The target is a bacterial NAD(P)-dependent oxidoreductase.

Target sequence: MSLNIKNKIVLITGASSGIGQAAAKQFAAKGIRLILTARRLERLEQLAAELKATYNVDVLSIQLDVRDKAQVKSMIQNLPEKWKEIDILLNNAGLALDSVPIQEGDIDHWDTMINTNIQGLLYMTREILPGMIKRNTGHIINIGSVER

Starting binder: MILYLERWTQTPDGLLLYAELMVVDDDDDDDFVDVTLKVRYIDIDDDDGKPKPKKTTRKYRIPRDDVRDLFLKYLEGVIDLILYLDEDDDDDD

Predicted complex (target, then binder):
Amino acid sequence: MSLNIKNKIVLITGASSGIGQAAAKQFAAKGIRLILTARRLERLEQLAAELKATYNVDVLSIQLDVRDKAQVKSMIQNLPEKWKEIDILLNNAGLALDSVPIQEGDIDHWDTMINTNIQGLLYMTREILPGMIKRNTGHIINIGSVER
Amino acid sequence: MILYLERWTQTPDGLLLYAELMVVDDDDDDDFVDVTLKVRYIDIDDDDGKPKPKKTTRKYRIPRDDVRDLFLKYLEGVIDLILYLDEDDDDDD
Repeated sequence: MSLNIKNKIVLITGASSGIGQAAAKQFAAKGIRLILTARRLERLEQLAAELKATYNVDVLSIQLDVRDKAQVKSMIQNLPEKWKEIDILLNNAGLALDSVPIQEGDIDHWDTMINTNIQGLLYMTREILPGMIKRNTGHIINIGSVER
Repeated sequence: MILYLERWTQTPDGLLLYAELMVVDDDDDDDFVDVTLKVRYIDIDDDDGKPKPKKTTRKYRIPRDDVRDLFLKYLEGVIDLILYLDEDDDDDD
């Protein structure tokens, strides 16, 4: 029972701050091994060191821009053998737009939000889900934000 | 603002949605927000042990300052449920 929990792997996108960072702590407290991804590696490595010291769990930090489909594919394909069987994918990378009238919206900011929240989620899920299907096990947790 | 969390689980029947939390920020009330919890789950009947799909919807009005803590507690519950579900599968295999 406890041994199976300790062998489980969660991959968390957007892990360096906010809800992703809090989720990483929750998983680590349960003894789950973590793959932490975010665009900035320095904050990931700081979090990883904290989690290893506090919870005595394995942590792998990977710099990743989920908007880059080639980077996502390459990262998943090149995972070390002991990290390849991902049990839980937490799609948390994303951003919310400022609440402004649509005619005042920043079109580039809209593009960034869509590319991160929708395309990034799909890129990550498409690369990880085949392994879950083959093993007939896996869970995907999606966290999102929508402005009105 | 809508803040959203859902869980999908891989089964032999495909990728199924099992739980959904939605927080709706009411612009007319600075102190409170509306929270909708939609839960889909499989309930095991004590009499025959057969799985029975259930769906519940509950609505709450909570203080705005409590929203982040509620969201994180809900996530912790989802993690605990995942670990429970996977433990049973590992024991059988």

Nothing here was measured experimentally; all structures and effects on binding are computational predictions.

Following the swap of binder Gln10 to Asn, the first variant was predicted to bind less tightly than the starting binder, which remained the working design. Gln10, in the binder's first strand, had rested against target Met132, Ile133, Asn136, Thr137 and Gly138, and its backbone had paired with Gly138. Asn kept only a backbone hydrogen bond with Asn136, and binder Leu15 lost its contacts with target Leu129 and Ile140. One methylene shorter, Asn probably could not reach across this patch.

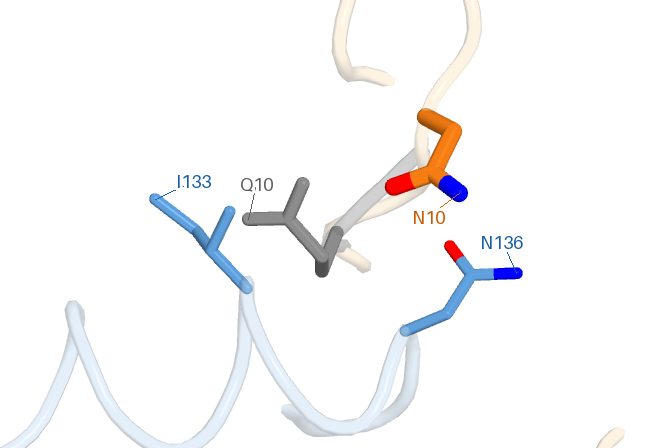
Gln10 to Asn near target Ile133 and Asn136, with the old binder laid onto the new pose; the old side chain is gray, the new one orange and target residues blue. Here and below, any dashes link polar atoms that lie close in one sampled model; the text goes by what most predictions agree on, which may be fewer bonds.

Swapping binder Leu3 to Gln appeared to impair predicted binding. Leu3, in the same strand, had only grazed target Ile19 and Gly144. Gln settled against target Val146, but farther along the strand Gln10 lost Met132, Ile133 and Thr137. The local gain may have come with a shift of the strand, and the swap was dropped.

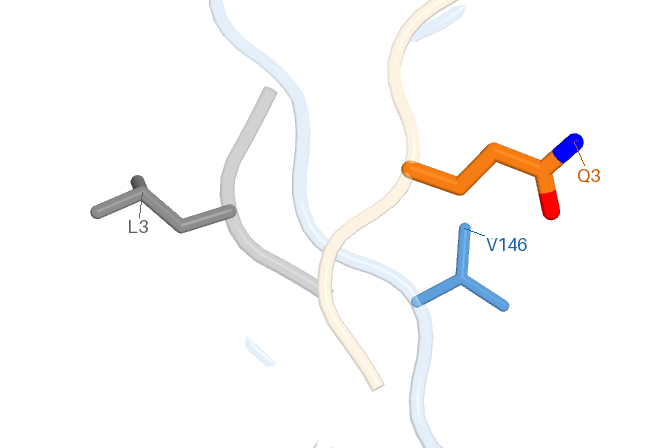
Leu3 to Gln beside target Val146, with the old binder laid onto the new pose.

Together, Leu5 to Phe, Ile79 to Phe and Ile82 to Ser left a much weaker predicted binder, which was discarded. Strand residue Leu5 had lain against target Ile141 and Ile143. In the binder's helix, Ile79 had met target Gln26 and Phe27, and Ile82 had met target Ile88, His139 and Ile141. The variant could not be placed reliably on the target. Two bulky rings and a small hydroxyl may have spoiled a largely hydrophobic fit, although no single swap could be blamed.

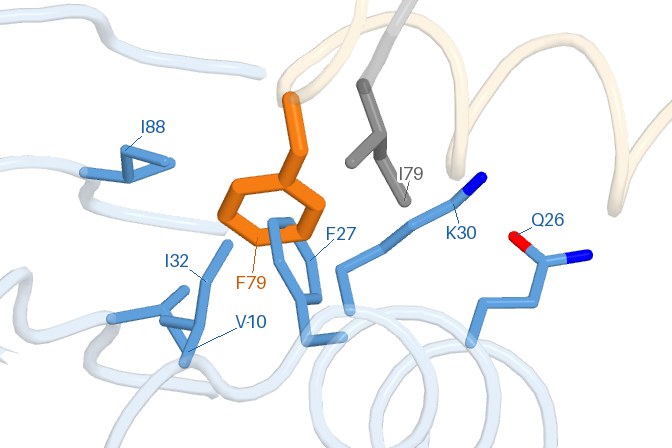
Ile79 to Phe among target Val10, Gln26, Phe27, Lys30, Ile32 and Ile88, with the variant laid onto the earlier design's pose.

Computed affinity decreased when binder Tyr4 was changed to His, so Tyr stayed. It had covered target Gly144 and paired with its backbone, whereas His only brushed target Asn142. Along the strand, Leu5 lost target Ile143, Glu6 lost its side-on contact with Asn142, and Trp8 lost its backbone bond to Ile140. The larger ring probably helped hold the strand against the target.

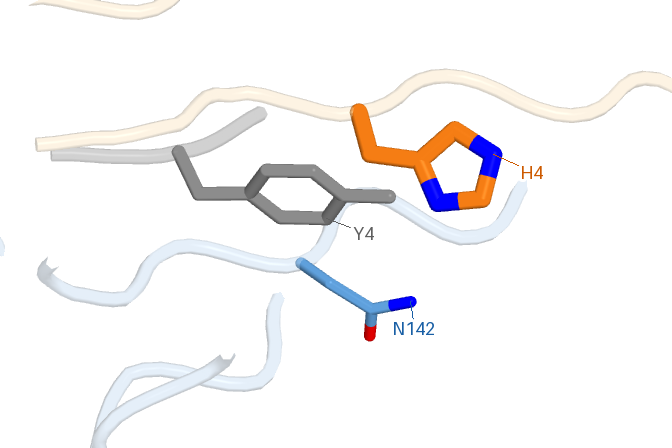
Tyr4 to His beside target Asn142, with the old binder laid onto the new pose.

The Ile79 to Leu variant probably bound far worse, according to the prediction, and was rejected. Where Ile had fitted against target Gln26 and Phe27, Leu gave no trustworthy complex. The two side chains are isomers that branch at different carbons, so this helix position seemed to need a particular shape as well as hydrophobicity. That would also fit the earlier result with Phe.

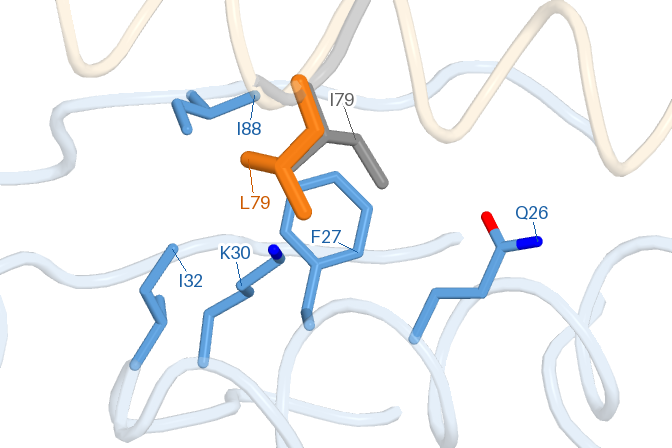
Ile79 to Leu among target Gln26, Phe27, Lys30, Ile32 and Ile88.

With binder Glu76 changed to Leu, the design was expected to bind less tightly, and Glu was retained. This helix residue had sat at the fringe of target Gln26 and Lys30. Leu made closer contact with Gln26, but binder Gln10 lost Met132, and Leu15 lost Leu129 and Ile140. Removing an acid near a lysine may have cost some attraction, though it did not readily explain those distant losses.

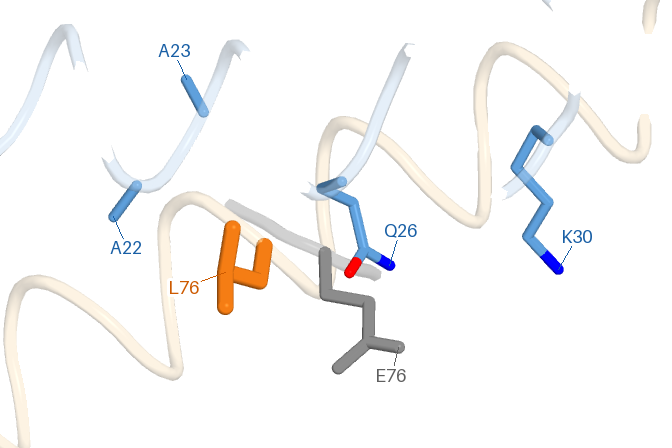
Glu76 to Leu near target Ala22, Ala23, Gln26 and Lys30.

The combination of Thr11 to Ile, Leu72 to Met and Asp86 to Glu appeared to impair computed binding severely and was set aside. Strand residue Thr11 had hardly reached target Asn136. In the helix, Leu72 had touched target Ala22 and made a backbone hydrogen bond with Gln26, while Asp86 had formed a salt bridge with target Lys8 and a hydrogen bond with His139. No dependable binding arrangement emerged. Lengthening the acid could have upset both of its polar links, but the other swaps might equally have been responsible.

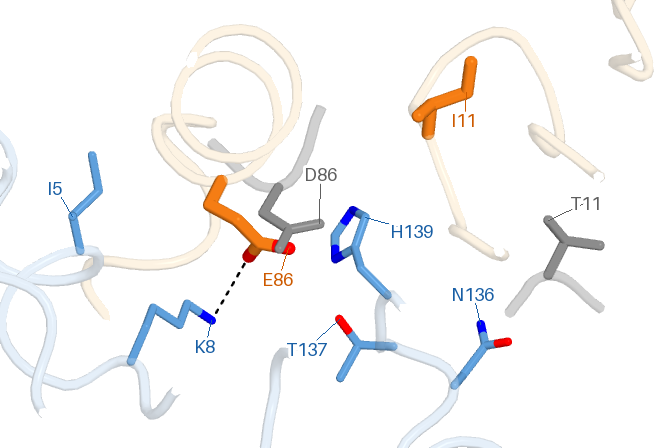
Asp86 to Glu and Thr11 to Ile, with target Ile5, Lys8, Asn136, Thr137 and His139.

Arg7 to Ile left the binder about equally good in the prediction, and the working design was unchanged. Arg had skimmed target His139 and Ile140, and Ile similarly skimmed Ile140 and Ile141. Binder Arg68 gained a hydrogen bond to the backbone of target Gly18, while Gln10, Leu15 and Leu75 each lost a contact. This peripheral strand position evidently did not need its charge.

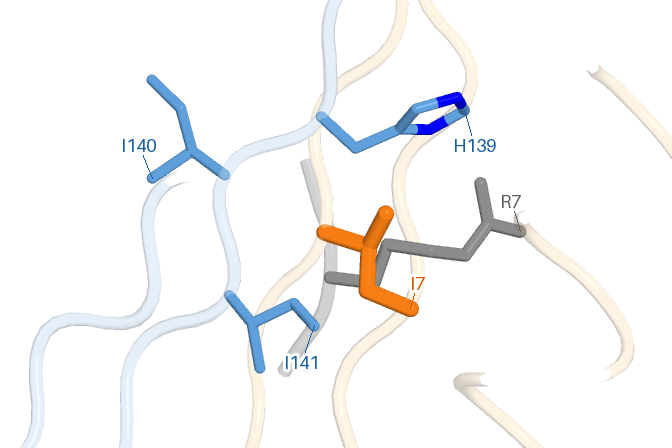
Arg7 to Ile near target His139, Ile140 and Ile141.

Predicted affinity fell sharply after Trp8 to Tyr, Glu76 to Arg and Ile82 to Val, and the variant was not kept. Tyr8 lacked the backbone bond that Trp had made with target Ile140. Arg76 leaned on target Gln26, and the shorter Val82 kept Ile88 and His139 but no longer reached Ile141. Binder Leu72 and Leu75 lost their links to Gln26, and Leu83 lost target Lys8, although Leu75 and Leu85 found new contacts. Both strand and helix seemed to have shifted, with no way to apportion the cost among the swaps.

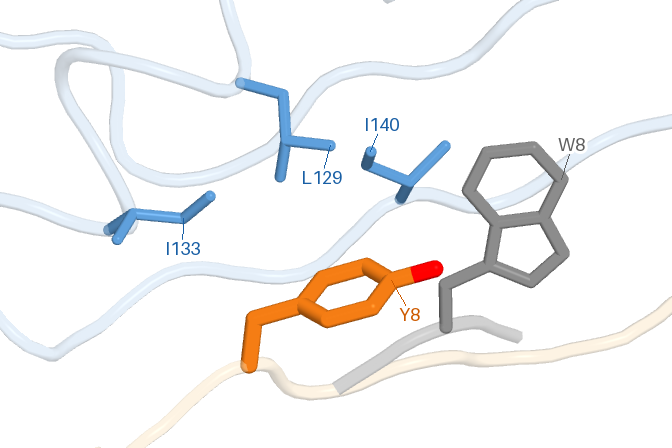
Trp8 to Tyr near target Leu129, Ile133 and Ile140, with the old binder laid onto the new pose.

The variant carrying Ile79 to Leu, Asp80 to Tyr and Asp91 to Trp was likely to bind far worse, as modelled, and was also dropped. Its position on the target was uncertain. Tyr removed the charge with which helix residue Asp80 had bridged to target Lys30, while loop residue Asp91 had scarcely met target Met1. Because Leu79 alone had already caused a large loss, little could be learned about the other two swaps.

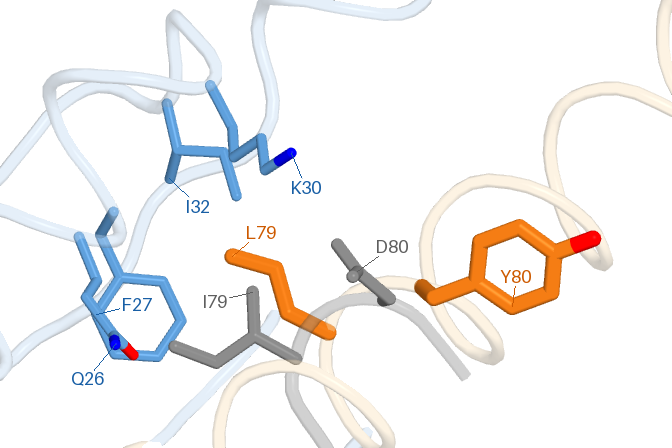
Ile79 to Leu and Asp80 to Tyr, with target Gln26, Phe27, Lys30 and Ile32.

Following Glu6 to Arg, the binder was predicted to hold the target less tightly, so Glu stayed. It had lain against target Asn142 and paired with its backbone. Arg did neither, making only glancing contact with target Ile140, and binder Gln10 and Leu15 lost Met132 and Ile140, respectively. Although backbone bonds do not directly involve side chains, a longer side chain of opposite charge apparently disturbed them.

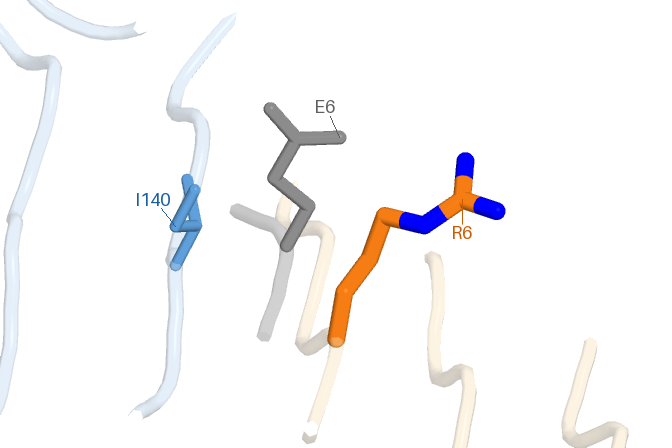
Glu6 to Arg beside target Ile140, with the old binder laid onto the new pose.

Swapping binder Pro12 to Lys appeared to improve predicted binding, and this variant became the working design. In the loop after the first strand, Pro had simply rested against target Asn136, whereas Lys made a backbone hydrogen bond with it. Proline has no amide hydrogen and restricts the chain, so the benefit may have come from freeing the backbone more than from adding charge. It came even though binder Glu6 fitted less closely against Asn142 and Val78 lost Ile141.

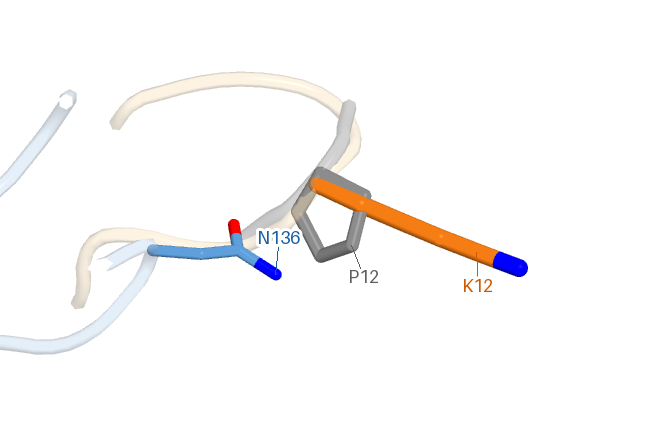
Pro12 to Lys beside target Asn136.

Trp8 to Tyr, by itself, left a binder predicted to be about as good as the new working design, and was not adopted. Both residues paired with the backbone of target Ile140. Either ring thus seemed acceptable, and Tyr alone was unlikely to explain the large loss in the earlier variant that contained it.

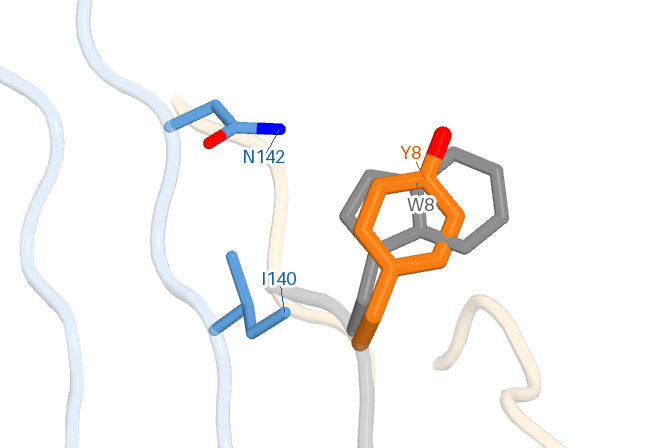
Trp8 to Tyr near target Ile140 and Asn142.

Computed affinity decreased with binder Gln10 changed to Phe, and the swap was not carried forward. Phe preserved the backbone pairing with target Gly138 but exchanged contacts with Met132, Ile133 and Thr137 for Leu129 and Ile140. Binder Leu15 lost those same two partners, while Glu6 regained Asn142. In this setting the ring seemed to take over a neighbor's contacts while abandoning those of Gln.

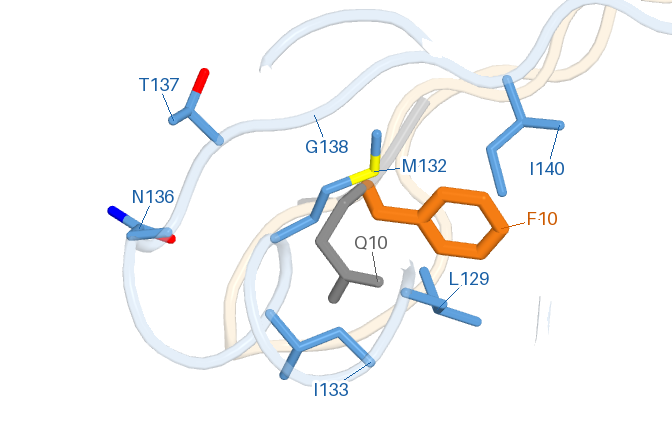
Gln10 to Phe among target Leu129, Met132, Ile133, Asn136, Thr137, Gly138 and Ile140.

The variant combining Arg7 to Leu, Trp8 to Tyr and Gln10 to Phe probably bound far better, by prediction, and became the working design. Leu7 remained peripheral, and Tyr8 kept the backbone bond to target Ile140. Phe10 now spread across target Leu129, Met132, Ile133, Asn136, Thr137 and Gly138, with backbone hydrogen bonds to the last two. Binder Lys12 paired with the Asn136 backbone and touched Thr137, and Val78 recovered Ile141, although Leu15 again lost both partners. Neither Tyr8 nor Phe10 had helped alone, and Leu7 was never tried alone. The swaps seemed to cooperate, perhaps because a smaller ring at position 8 let Phe settle differently.

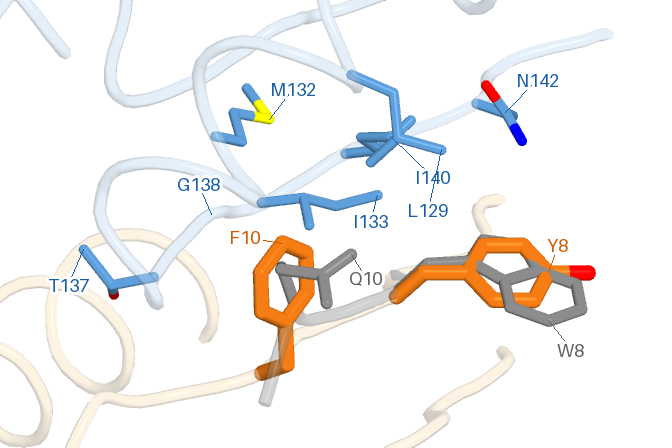
Gln10 to Phe and Trp8 to Tyr, with target Leu129, Met132, Ile133, Thr137, Gly138, Ile140 and Asn142.

After binder Phe10 was returned to Gln, the design was expected to bind less tightly, so Phe was kept. Gln preserved the backbone bonds with target Thr137 and Gly138 but rested only against Asn136, giving up Leu129, Met132 and Ile133. Binder Lys12 lost its hold on Asn136, and Asp86 lost a hydrogen bond to Thr137. This isolated a contribution from Phe in the presence of Leu7 and Tyr8, plausibly through covering the hydrophobic patch.

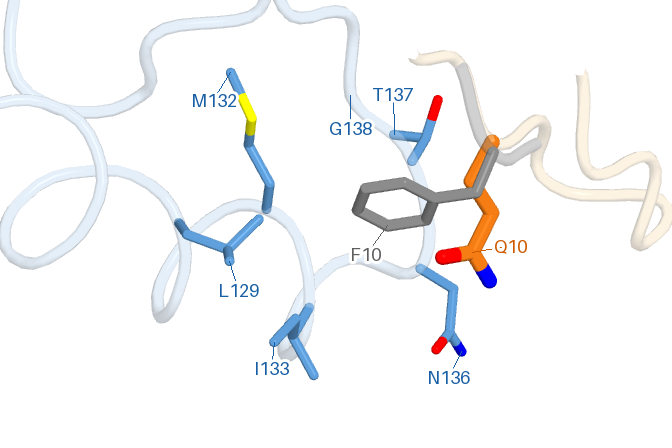
Phe10 to Gln among target Leu129, Met132, Ile133, Asn136, Thr137 and Gly138.

The best design overall carried Arg7 to Leu, Trp8 to Tyr, Gln10 to Phe and Pro12 to Lys. It was predicted to bind far better than the starting binder, with a confidently modelled interface.

Final binder: MILYLELYTFTKDGLLLYAELMVVDDDDDDDFVDVTLKVRYIDIDDDDGKPKPKKTTRKYRIPRDDVRDLFLKYLEGVIDLILYLDEDDDDDD

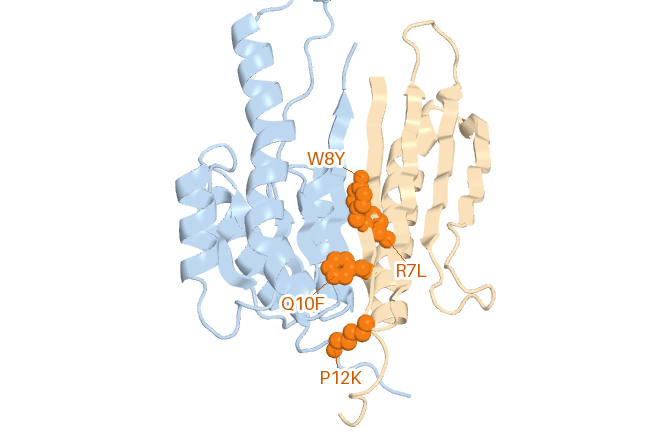
The whole final complex, with the target pale blue, the binder pale orange and the side chains that differ from the start as orange spheres.

The predictions favored a binder strand running along the edge of the target's sheet, with binder positions 2, 4, 6, 8, 10 and 12 pairing through their backbones with target Val146, Gly144, Asn142, Ile140, Gly138 and Asn136. They preferred Tyr to His at position 4, Glu to Arg at 6, and Lys to Pro at 12. Leu3 was best left in place, and Leu5 supplied hydrophobic contact with target Ile141 and Ile143. Position 10 did best with Phe over target Leu129, Met132 and Ile133, but only in the company of Leu7 and Tyr8; otherwise Gln did better than Phe or Asn.

The favored helix presented hydrophobic Phe71, Leu72, Leu75, Val78, Ile79, Ile82 and Leu83, with Asp80 and Asp86 bridging to target Lys30 and Lys8. Every variant that altered this helix was predicted to bind worse, though only the swaps at 76 and 79 were tested singly. The models therefore argued for keeping Glu76 and especially Ile79, and for avoiding swaps that gained a local contact while loosening the strand elsewhere.